# Side-chain swaps in a nanobody against a thioesterase domain-containing protein

Target, a thioesterase domain-containing protein: MDDRIRTAIYRQIENEPFGKIFGLTLVDVQEGYAKVEMVFTGNMENMFGMAHGGAIFSLMDAAFEVASNSHGTMAVALNMNINYLASPAKGAKLTAEAREINKTKRTAAYDIRATDDCGKLLATCQSLVYRLDKSLPFLMDL

Starting nanobody, numbered sequentially along the chain: DVQLQASGGGSVQAGGSLRLSCVASQNLSRFSNVGWYRQVPGSQRERVALIPGDEPLYAGSVEGRFTISRDNAKNSIYLQMNNLKPEDSAVYYCRAVNGEEYWGQGTQVTVSS

In silico complex, binder last:
């Protein structure tokens, strides 16, 4: 992976206001791959006191956003299809990994999985991006 | 395989300083991300500071007090901790990631009131 792209992605994710709401941390990025973590906190509970599906989705979306833009070409989401499989314990560290399964000039598909700190599968997601024919805007600032 | 050796922990009074060191068995440039986490018993390891490449990133609770740095010639990552508070008491772990993750053995930091 180009170190210029890696450095720029870490900077942009760290400064993303939406990610700060959830305390998201980008752990690793490679071409077509990303790993993101967050801790399940009480402000992420649904009406039953369980992890809100929106919080788990946001964690997985962050991994997908990084993985799909890891090539230095701007990509925008077309579809995310998520299955919620298990509920994590409050205070658990949650991890999402996005893996590219196919890439063409115009599209790329991803397999995204969320797990807890014991390796329990919390959710799966298949997703698709449209790949724009232009560089990431924040690479122009380097 | 990659080995990380953490050191520099100890006991200090509030307002004191400590410097943590982590020596890697391989060149630091091979890792996508390196940094420090901390853990209080019964809690998850939390991010303290990362330095992917040359740009440091900090948890909000330590920003302005802690400084992460790297010395590629010594394959070492440092965490300078100033103005320490009792809530900074934890085991501090260094981490390095390149598709796989590697953890140091931890070094205890204890800050008394």
């Amino acid at each position: 992976m180009d170190d210029r792209i890696r450095t720029a992605i870490y900077r942009q994710i760290e400064n993303e206001p939406f990610g700060k709401i959830f305390g998201l941390t980008l752990v690793d990025v490679q071409e077509g791959y990303a790993k993101v973590e967050m801790v399940f906190t009480g402000n992420m509970e649904n009406m039953f006191g369980m992890a809100h599906g929106g919080a788990i989705f946001s964690l997985m979306d962050a991994a997908f956003e990084v993985a799909s833009n890891s090539h230095g070409t701007m990509a925008v989401a077309l579809n995310m299809n998520i299955n919620y499989l298990a509920s994590p314990a409050k205070g658990a560290k949650l991890t999402a990994e996005a893996r590219e399964i196919n890439k063409t000039k115009r599209t790329a598909a991803y397999d995204i999985r969320a797990t807890d700190d014991c390796g329990k599968l919390l959710a799966t997601c298949q997703s698709l991006v449209y790949r724009l024919d232009k560089s990431l805007p924040f690479l122009m600032d380097l | 395989d990659v080995q990380l050796q953490a050191s520099g922990g100890g006991s200090v009074q509030a307002g004191g300083s400590l410097r943590l060191s982590c020596v890697a068995s391989q060149n630091l440039s091979r890792f996508s991300n390196v940094g420090w986490y901390r853990q209080v018993p019964g809690s998850q390891r939390e991010r303290v500071a990362l330095i992917p490449g040359d740009e440091p990133l900090y948890a909000g609770s330590v920003e302005g007090r802690f400084t992460i740095s790297r010395d590629n010639a010594k394959n070492s990552i440092y965490l300078q901790m100033n103005n320490l508070k009792p809530e900074d008491s934890a085991v501090y772990y260094c981490r390095a990631v390149n598709g796989e993750e590697y953890w140091g053995q931890g070094t205890q930091v204890t800050v008394s009131s």

All structures and binding changes here came from a computational model of the interface, and none was measured.

## Trial 1: Y58→H

The binder's Y58, in CDR2, only grazed target E14. Following Y58→H, the binder was predicted to bind more strongly. Histidine made the same marginal contact, so the contacts did not explain the gain. This variant became the parent, the design on which further swaps were made.

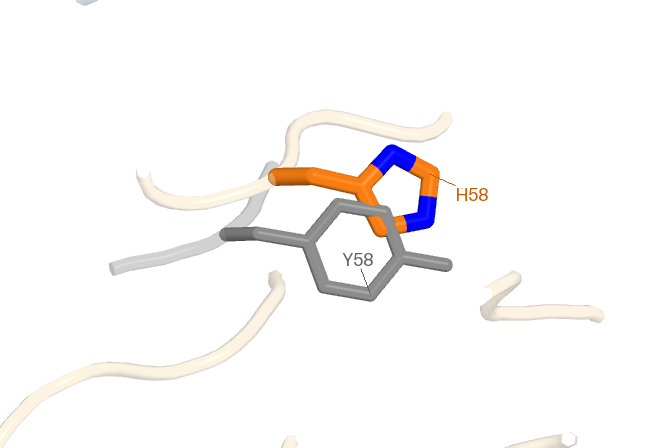
Y58→H, with the old side chain gray and the new one orange; target residues, blue in the close-ups, are too distant to appear here. Each close-up shows one of several predicted models, with close polar atoms joined by dashes; the text counts only contacts that most of the models share.

## Trial 2: L50→Y + P52→H

In CDR2, L50 brushed target T25 and L26, while P52 rested against Y10 on a target helix. The predicted consequence of the pair was greatly weakened binding. The model could not place the variant with confidence, leaving no new contacts to read. Either ring may have crowded the interface, and the parent was kept.

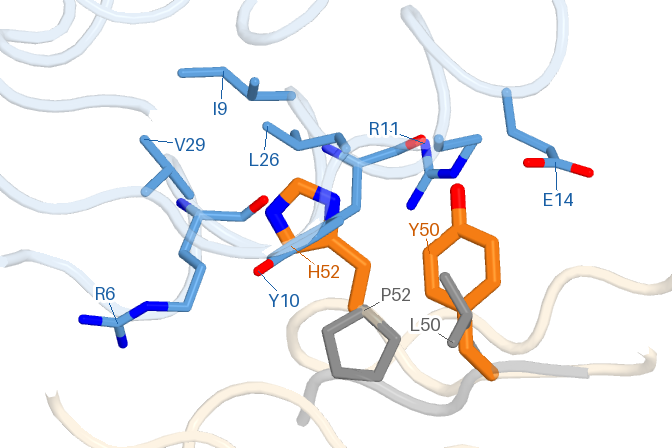
L50→Y + P52→H laid onto the parent's pose, near target Y10, E14 and L26.

## Trial 3: S32→A + R95→G

S32 in CDR1 hydrogen-bonded to target Y10, D28 and the V29 backbone. R95 in CDR3 lay against target V27 and formed a salt bridge with E37, despite the like charges of K35 and K93 nearby. With these swaps, predicted binding suffered badly, and no reliable pose emerged. Losing the serine hydroxyl, the arginine side chain or both could have been responsible. The parent stayed.

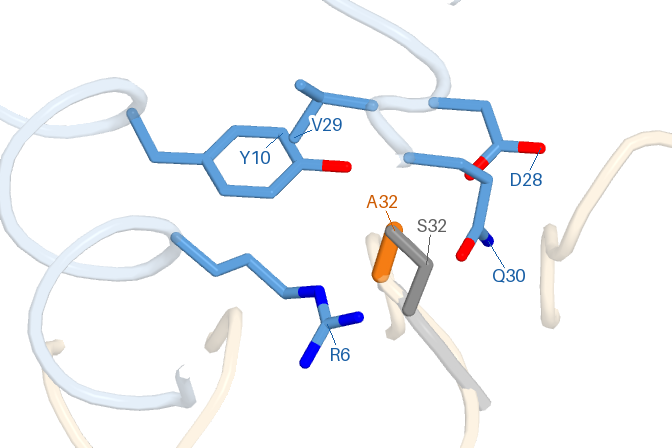
S32→A laid onto the parent's pose, near target Y10, D28 and V29.

## Trial 4: E55→I + L57→R + G99→A

In CDR2, E55 touched target T7 and formed a salt bridge with R11, while L57 lay against Y10 and E14. The backbone of G99, in CDR3, hydrogen-bonded to target D28. Introducing the three swaps sharply decreased predicted affinity, and the binder's placement became uncertain. Isoleucine could not keep the salt bridge, arginine brought positive charge toward R11, and alanine restricted a flexible backbone. Any of these might have mattered, and none was kept.

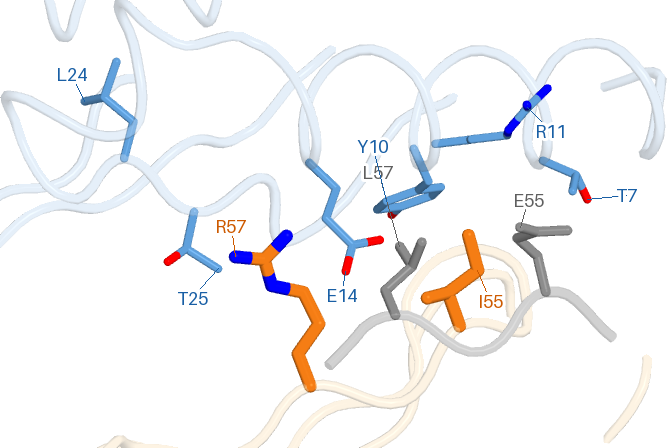
E55→I + L57→R, with target T7, Y10, R11 and E14.

## Trial 5: N33→A + E101→V

N33 in CDR1 contacted and hydrogen-bonded to target Y10, and also bonded to the backbone of L26 and V27. E101 in CDR3 paired with target K35, close to the like-charged E37. All told, this variant was predicted to bind far more weakly, with no dependable pose. Both swaps replaced a polar partner with hydrocarbon, so the cost could have come from either. The parent was unchanged.

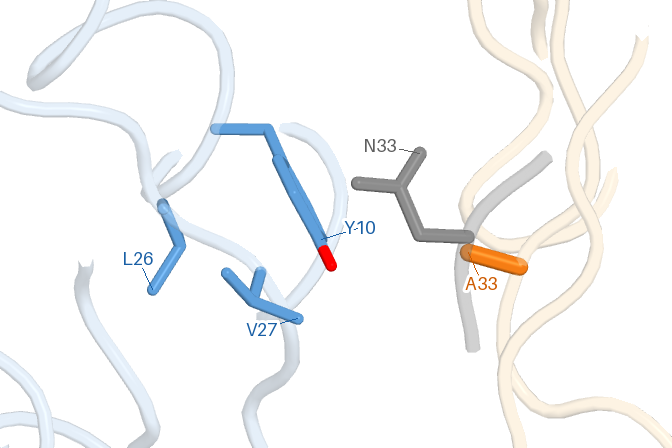
N33→A, with target Y10, L26 and V27.

## Trial 6: P52→S

The binder's P52 sat against the ring of target Y10. Here P52→S alone lowered predicted binding steeply, leaving no convincing pose, and was dropped. Proline offers a compact nonpolar surface and stiffens its loop. Serine, like the histidine of trial 2, would have given up that combination, which probably mattered beside Y10.

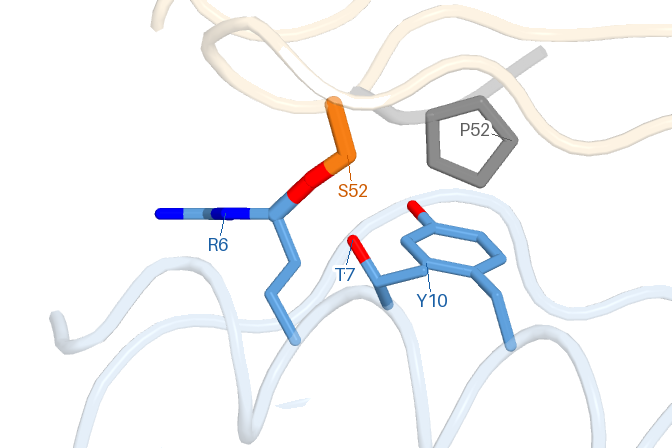
P52→S, with target R6, T7 and Y10.

## Trial 7: S32→D + R95→K + E101→R

The binder's S32 hydrogen-bonded to target D28, while R95 and E101 paired with target E37 and K35 respectively. Following these swaps, the binder was predicted to bind much more weakly and could not be positioned reliably. Aspartate near D28 and arginine near K35 would each have faced a like charge. Lysine kept the charge at 95, but its own effect could not be separated. The parent was retained.

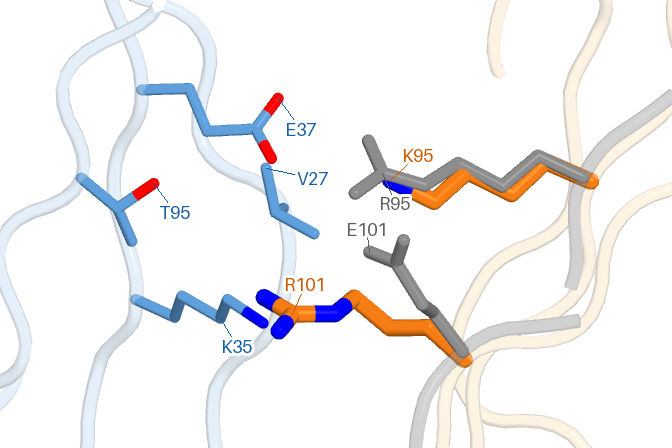
R95→K + E101→R laid onto the parent's pose, with target V27, K35 and E37.

## Trial 8: A59→Y

A59 in CDR2 made only glancing contact with target E14. The computed consequence of A59→Y was severely weakened binding, without a trustworthy pose, so alanine stayed. Such a light contact did not explain the loss. The large ring may have crowded its surroundings or shifted the loop.

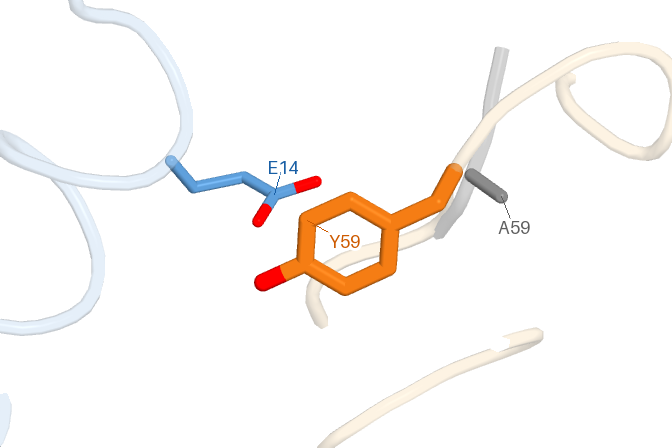
A59→Y laid onto the parent's pose, beside target E14.

## Trial 9: E55→R

The binder's E55 lay along target T7 and R11, forming a salt bridge with the latter. Under E55→R, predicted binding suffered heavily, and the model found no secure placement. Reversing the charge presumably turned attraction to R11 into repulsion. Because this swap came alone, it gave direct evidence that position 55 mattered. The parent kept its glutamate.

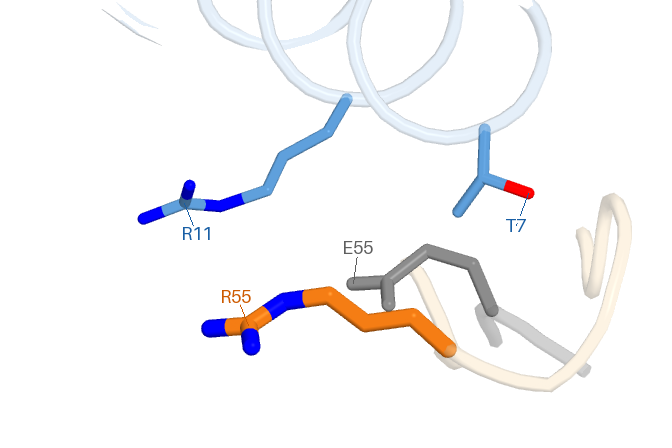
E55→R, with target T7 and R11.

## Trial 10: S32→K + H58→K + E101→K

The binder's S32 hydrogen-bonded to target Y10, D28 and V29, H58 skimmed E14, and E101 paired with K35. Introducing the three lysines greatly decreased predicted affinity and left the pose unresolved. K32 would have sat near target R6 and K101 near target K35, both plausible sources of repulsion. No single lysine could be blamed, and the parent stood.

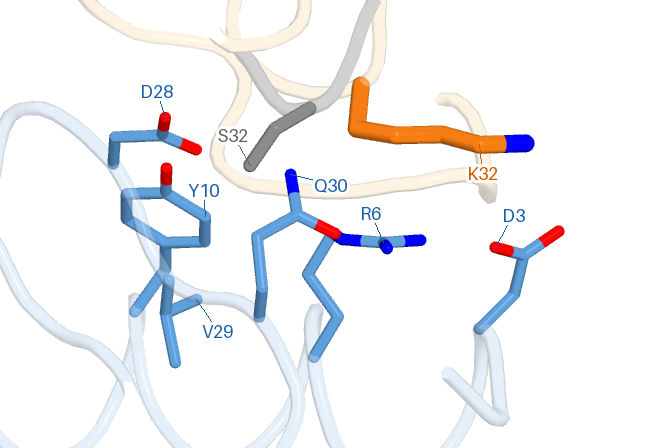
S32→K laid onto the parent's pose, with target R6, Y10 and D28.

## Trial 11: G99→N

The binder's G99 reached target D28 through a backbone hydrogen bond. All told, the G99→N variant was expected to bind far more weakly, and it lacked a credible pose. Asparagine still had a backbone able to make that bond, so the likelier problem was room or loop shape, which might also have applied to alanine in trial 4. Glycine was kept.

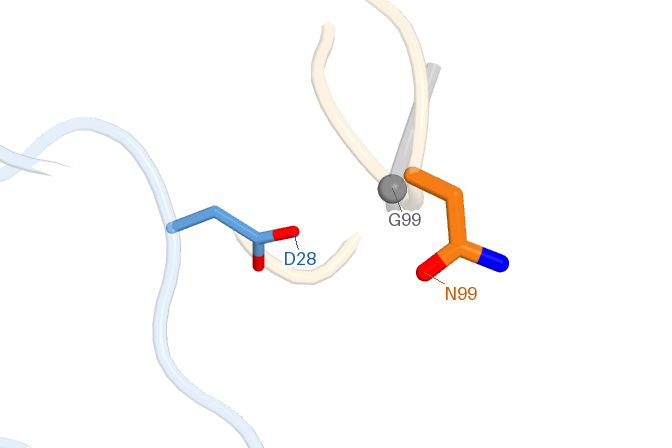
G99→N, beside target D28.

## Trial 12: S32→Y + L50→Q

The binder's S32 hydrogen-bonded to target Y10, D28 and V29, while L50 scarcely reached T25 and L26. Here the two swaps raised predicted binding substantially, and the variant became the parent.

Y32 gave up serine's bonds and lay against D3, R6 and Y10 on the target helix, hydrogen-bonding to T7 and to the backbone of D3 and T7. Q50 bonded to the backbone of target L26, a contact that the binder's N33 lost, and N98 in CDR3 gained a hydrogen bond to target R6. The ring probably covered helix surface beyond serine's reach, while glutamine supplied a polar partner for the strand. Neither swap could be credited alone.

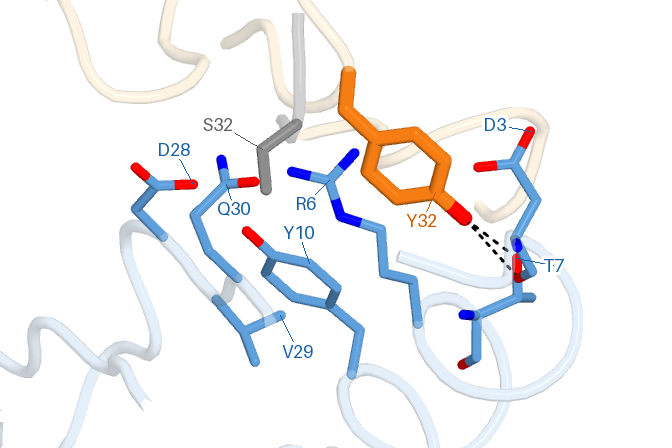
S32→Y, with target D3, R6, T7, Y10 and D28.

## Trial 13: Y32→S + E55→G + N98→Q

The binder's Y32 covered the target helix, E55 paired with R11, and N98 hydrogen-bonded to R6 and Q30. Following these swaps, the binder was predicted to bind far more weakly, with no settled pose. Serine had served in earlier parents, so losing the ring may not have been the whole cause. Glycine removed the salt bridge, and the longer glutamine may have misplaced its amide. The parent remained.

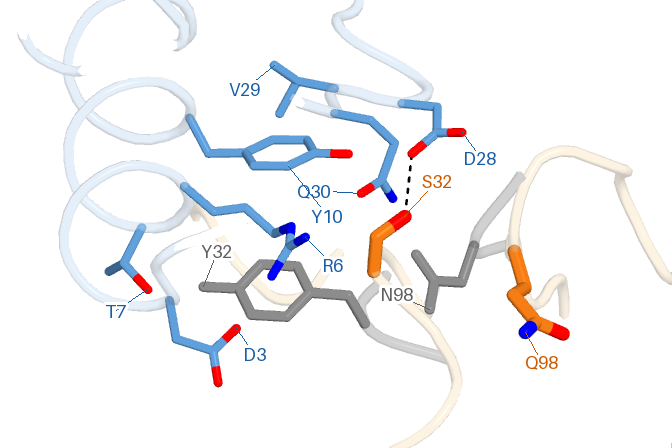
Y32→S + N98→Q, with target R6, Y10 and Q30.

## Trial 14: Y32→P + L57→I

The binder's Y32 lay across target D3, R6 and Y10, and L57 touched E14. The modelled consequence was much weaker binding, with the pose in doubt. Proline would have removed the aromatic surface and constrained CDR1, though isoleucine's different branching could also have contributed. Neither swap was carried forward.

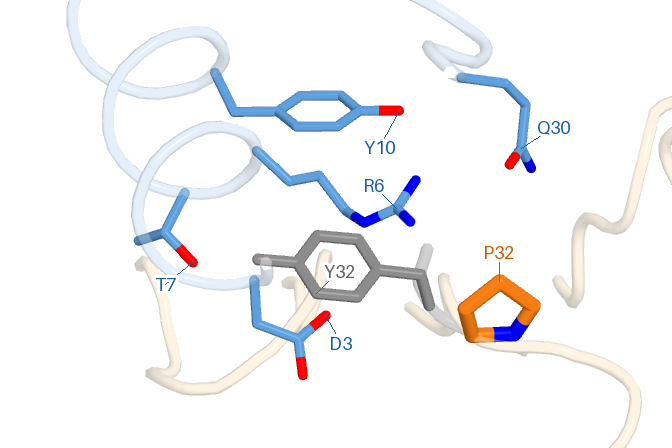
Y32→P, with target D3, R6, T7 and Y10.

## Trial 15: Y32→F + E55→D + H58→K

The binder's Y32 both covered and hydrogen-bonded to the target helix, E55 touched T7 and paired with R11, and H58 grazed E14. With these three swaps, predicted binding improved, and the variant became the parent.

F32 lay against target D3, R6, T7 and Y10 without hydrogen bonds, suggesting that the ring mattered more than the hydroxyl. D55 lost the T7 contact but kept the salt bridge, and the backbone of the binder's P56 gained a hydrogen bond to R11, perhaps because the shorter acid let the loop approach. K58 remained marginal to E14, and its acceptance here pointed to the other lysines in trial 10. The gain could not be assigned to one swap.

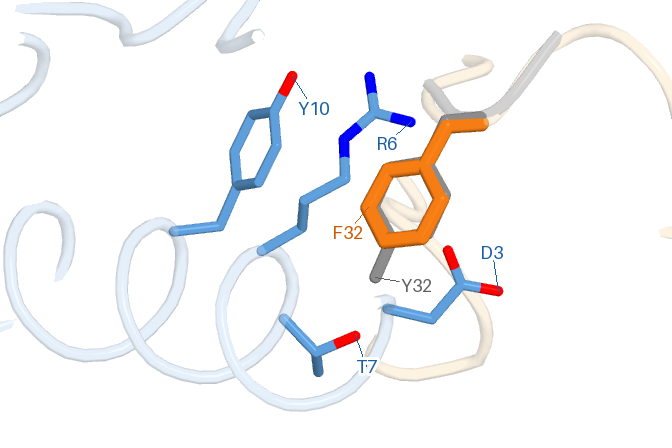
Y32→F, with target D3, R6, T7 and Y10.

## Trial 16: P52→R + R95→K + E101→N

The binder's P52 rested on target Y10, R95 contacted V27 and paired with E37, and E101 paired with K35. Introducing these swaps sharply decreased predicted affinity, and no firm pose was found. Arginine displaced a proline already shown to be sensitive, and asparagine removed the charge facing K35. As in trial 7, R95→K could not be judged separately. The parent was kept.

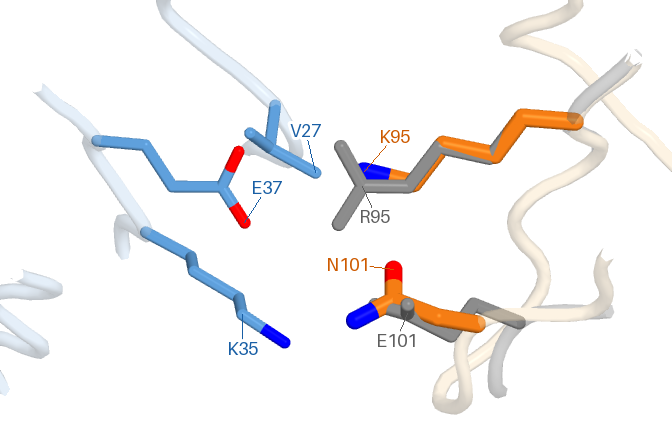
R95→K + E101→N laid onto the parent's pose, with target V27, K35 and E37.

## What the predictions favored

The best design came from trial 15 and differed from the start by S32→F + L50→Q + E55→D + Y58→K. It had a confidently modelled interface and was predicted to bind far more strongly than the starting nanobody.

Final sequence: DVQLQASGGGSVQAGGSLRLSCVASQNLSRFFNVGWYRQVPGSQRERVAQIPGDDPLKAGSVEGRFTISRDNAKNSIYLQMNNLKPEDSAVYYCRAVNGEEYWGQGTQVTVSS

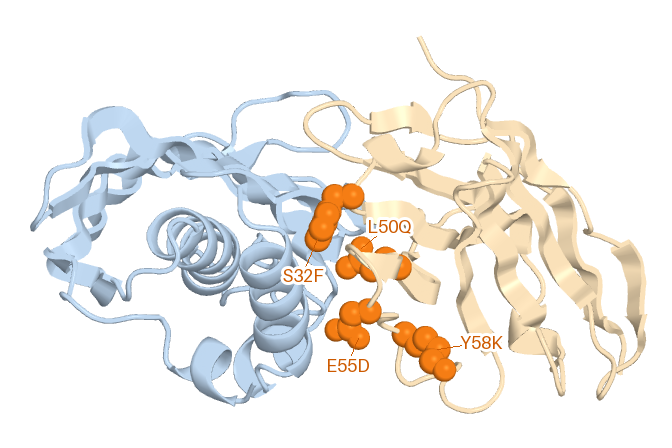
The final complex, with the target pale blue, the binder pale orange and the side chains that differ from the start as orange spheres.

Against the target helix, the predictions favored an aromatic ring at binder position 32, proline at 52 beside Y10, and an acid at 55 facing R11. L57 added nonpolar contact, and framework R47 paired with target E14. The lightly engaged position 58 accepted tyrosine, histidine or lysine.

Along the target strands, the favored design offered amides at 33 and 50 to the V27 and L26 backbone, N98 to Q30 and helical R6, and glycine at 99 to D28. R95 and E101 complemented target E37 and K35, although they were only ever changed alongside other residues. V97 against target V27 and Q44 bonded to target D117 went untested.

The clearest things to avoid, each a large predicted loss on its own, were serine at 52, arginine at 55, tyrosine at 59 and asparagine at 99. Combined swaps also cautioned, less conclusively, against charge or proline at 32 and against removing the acid at 101.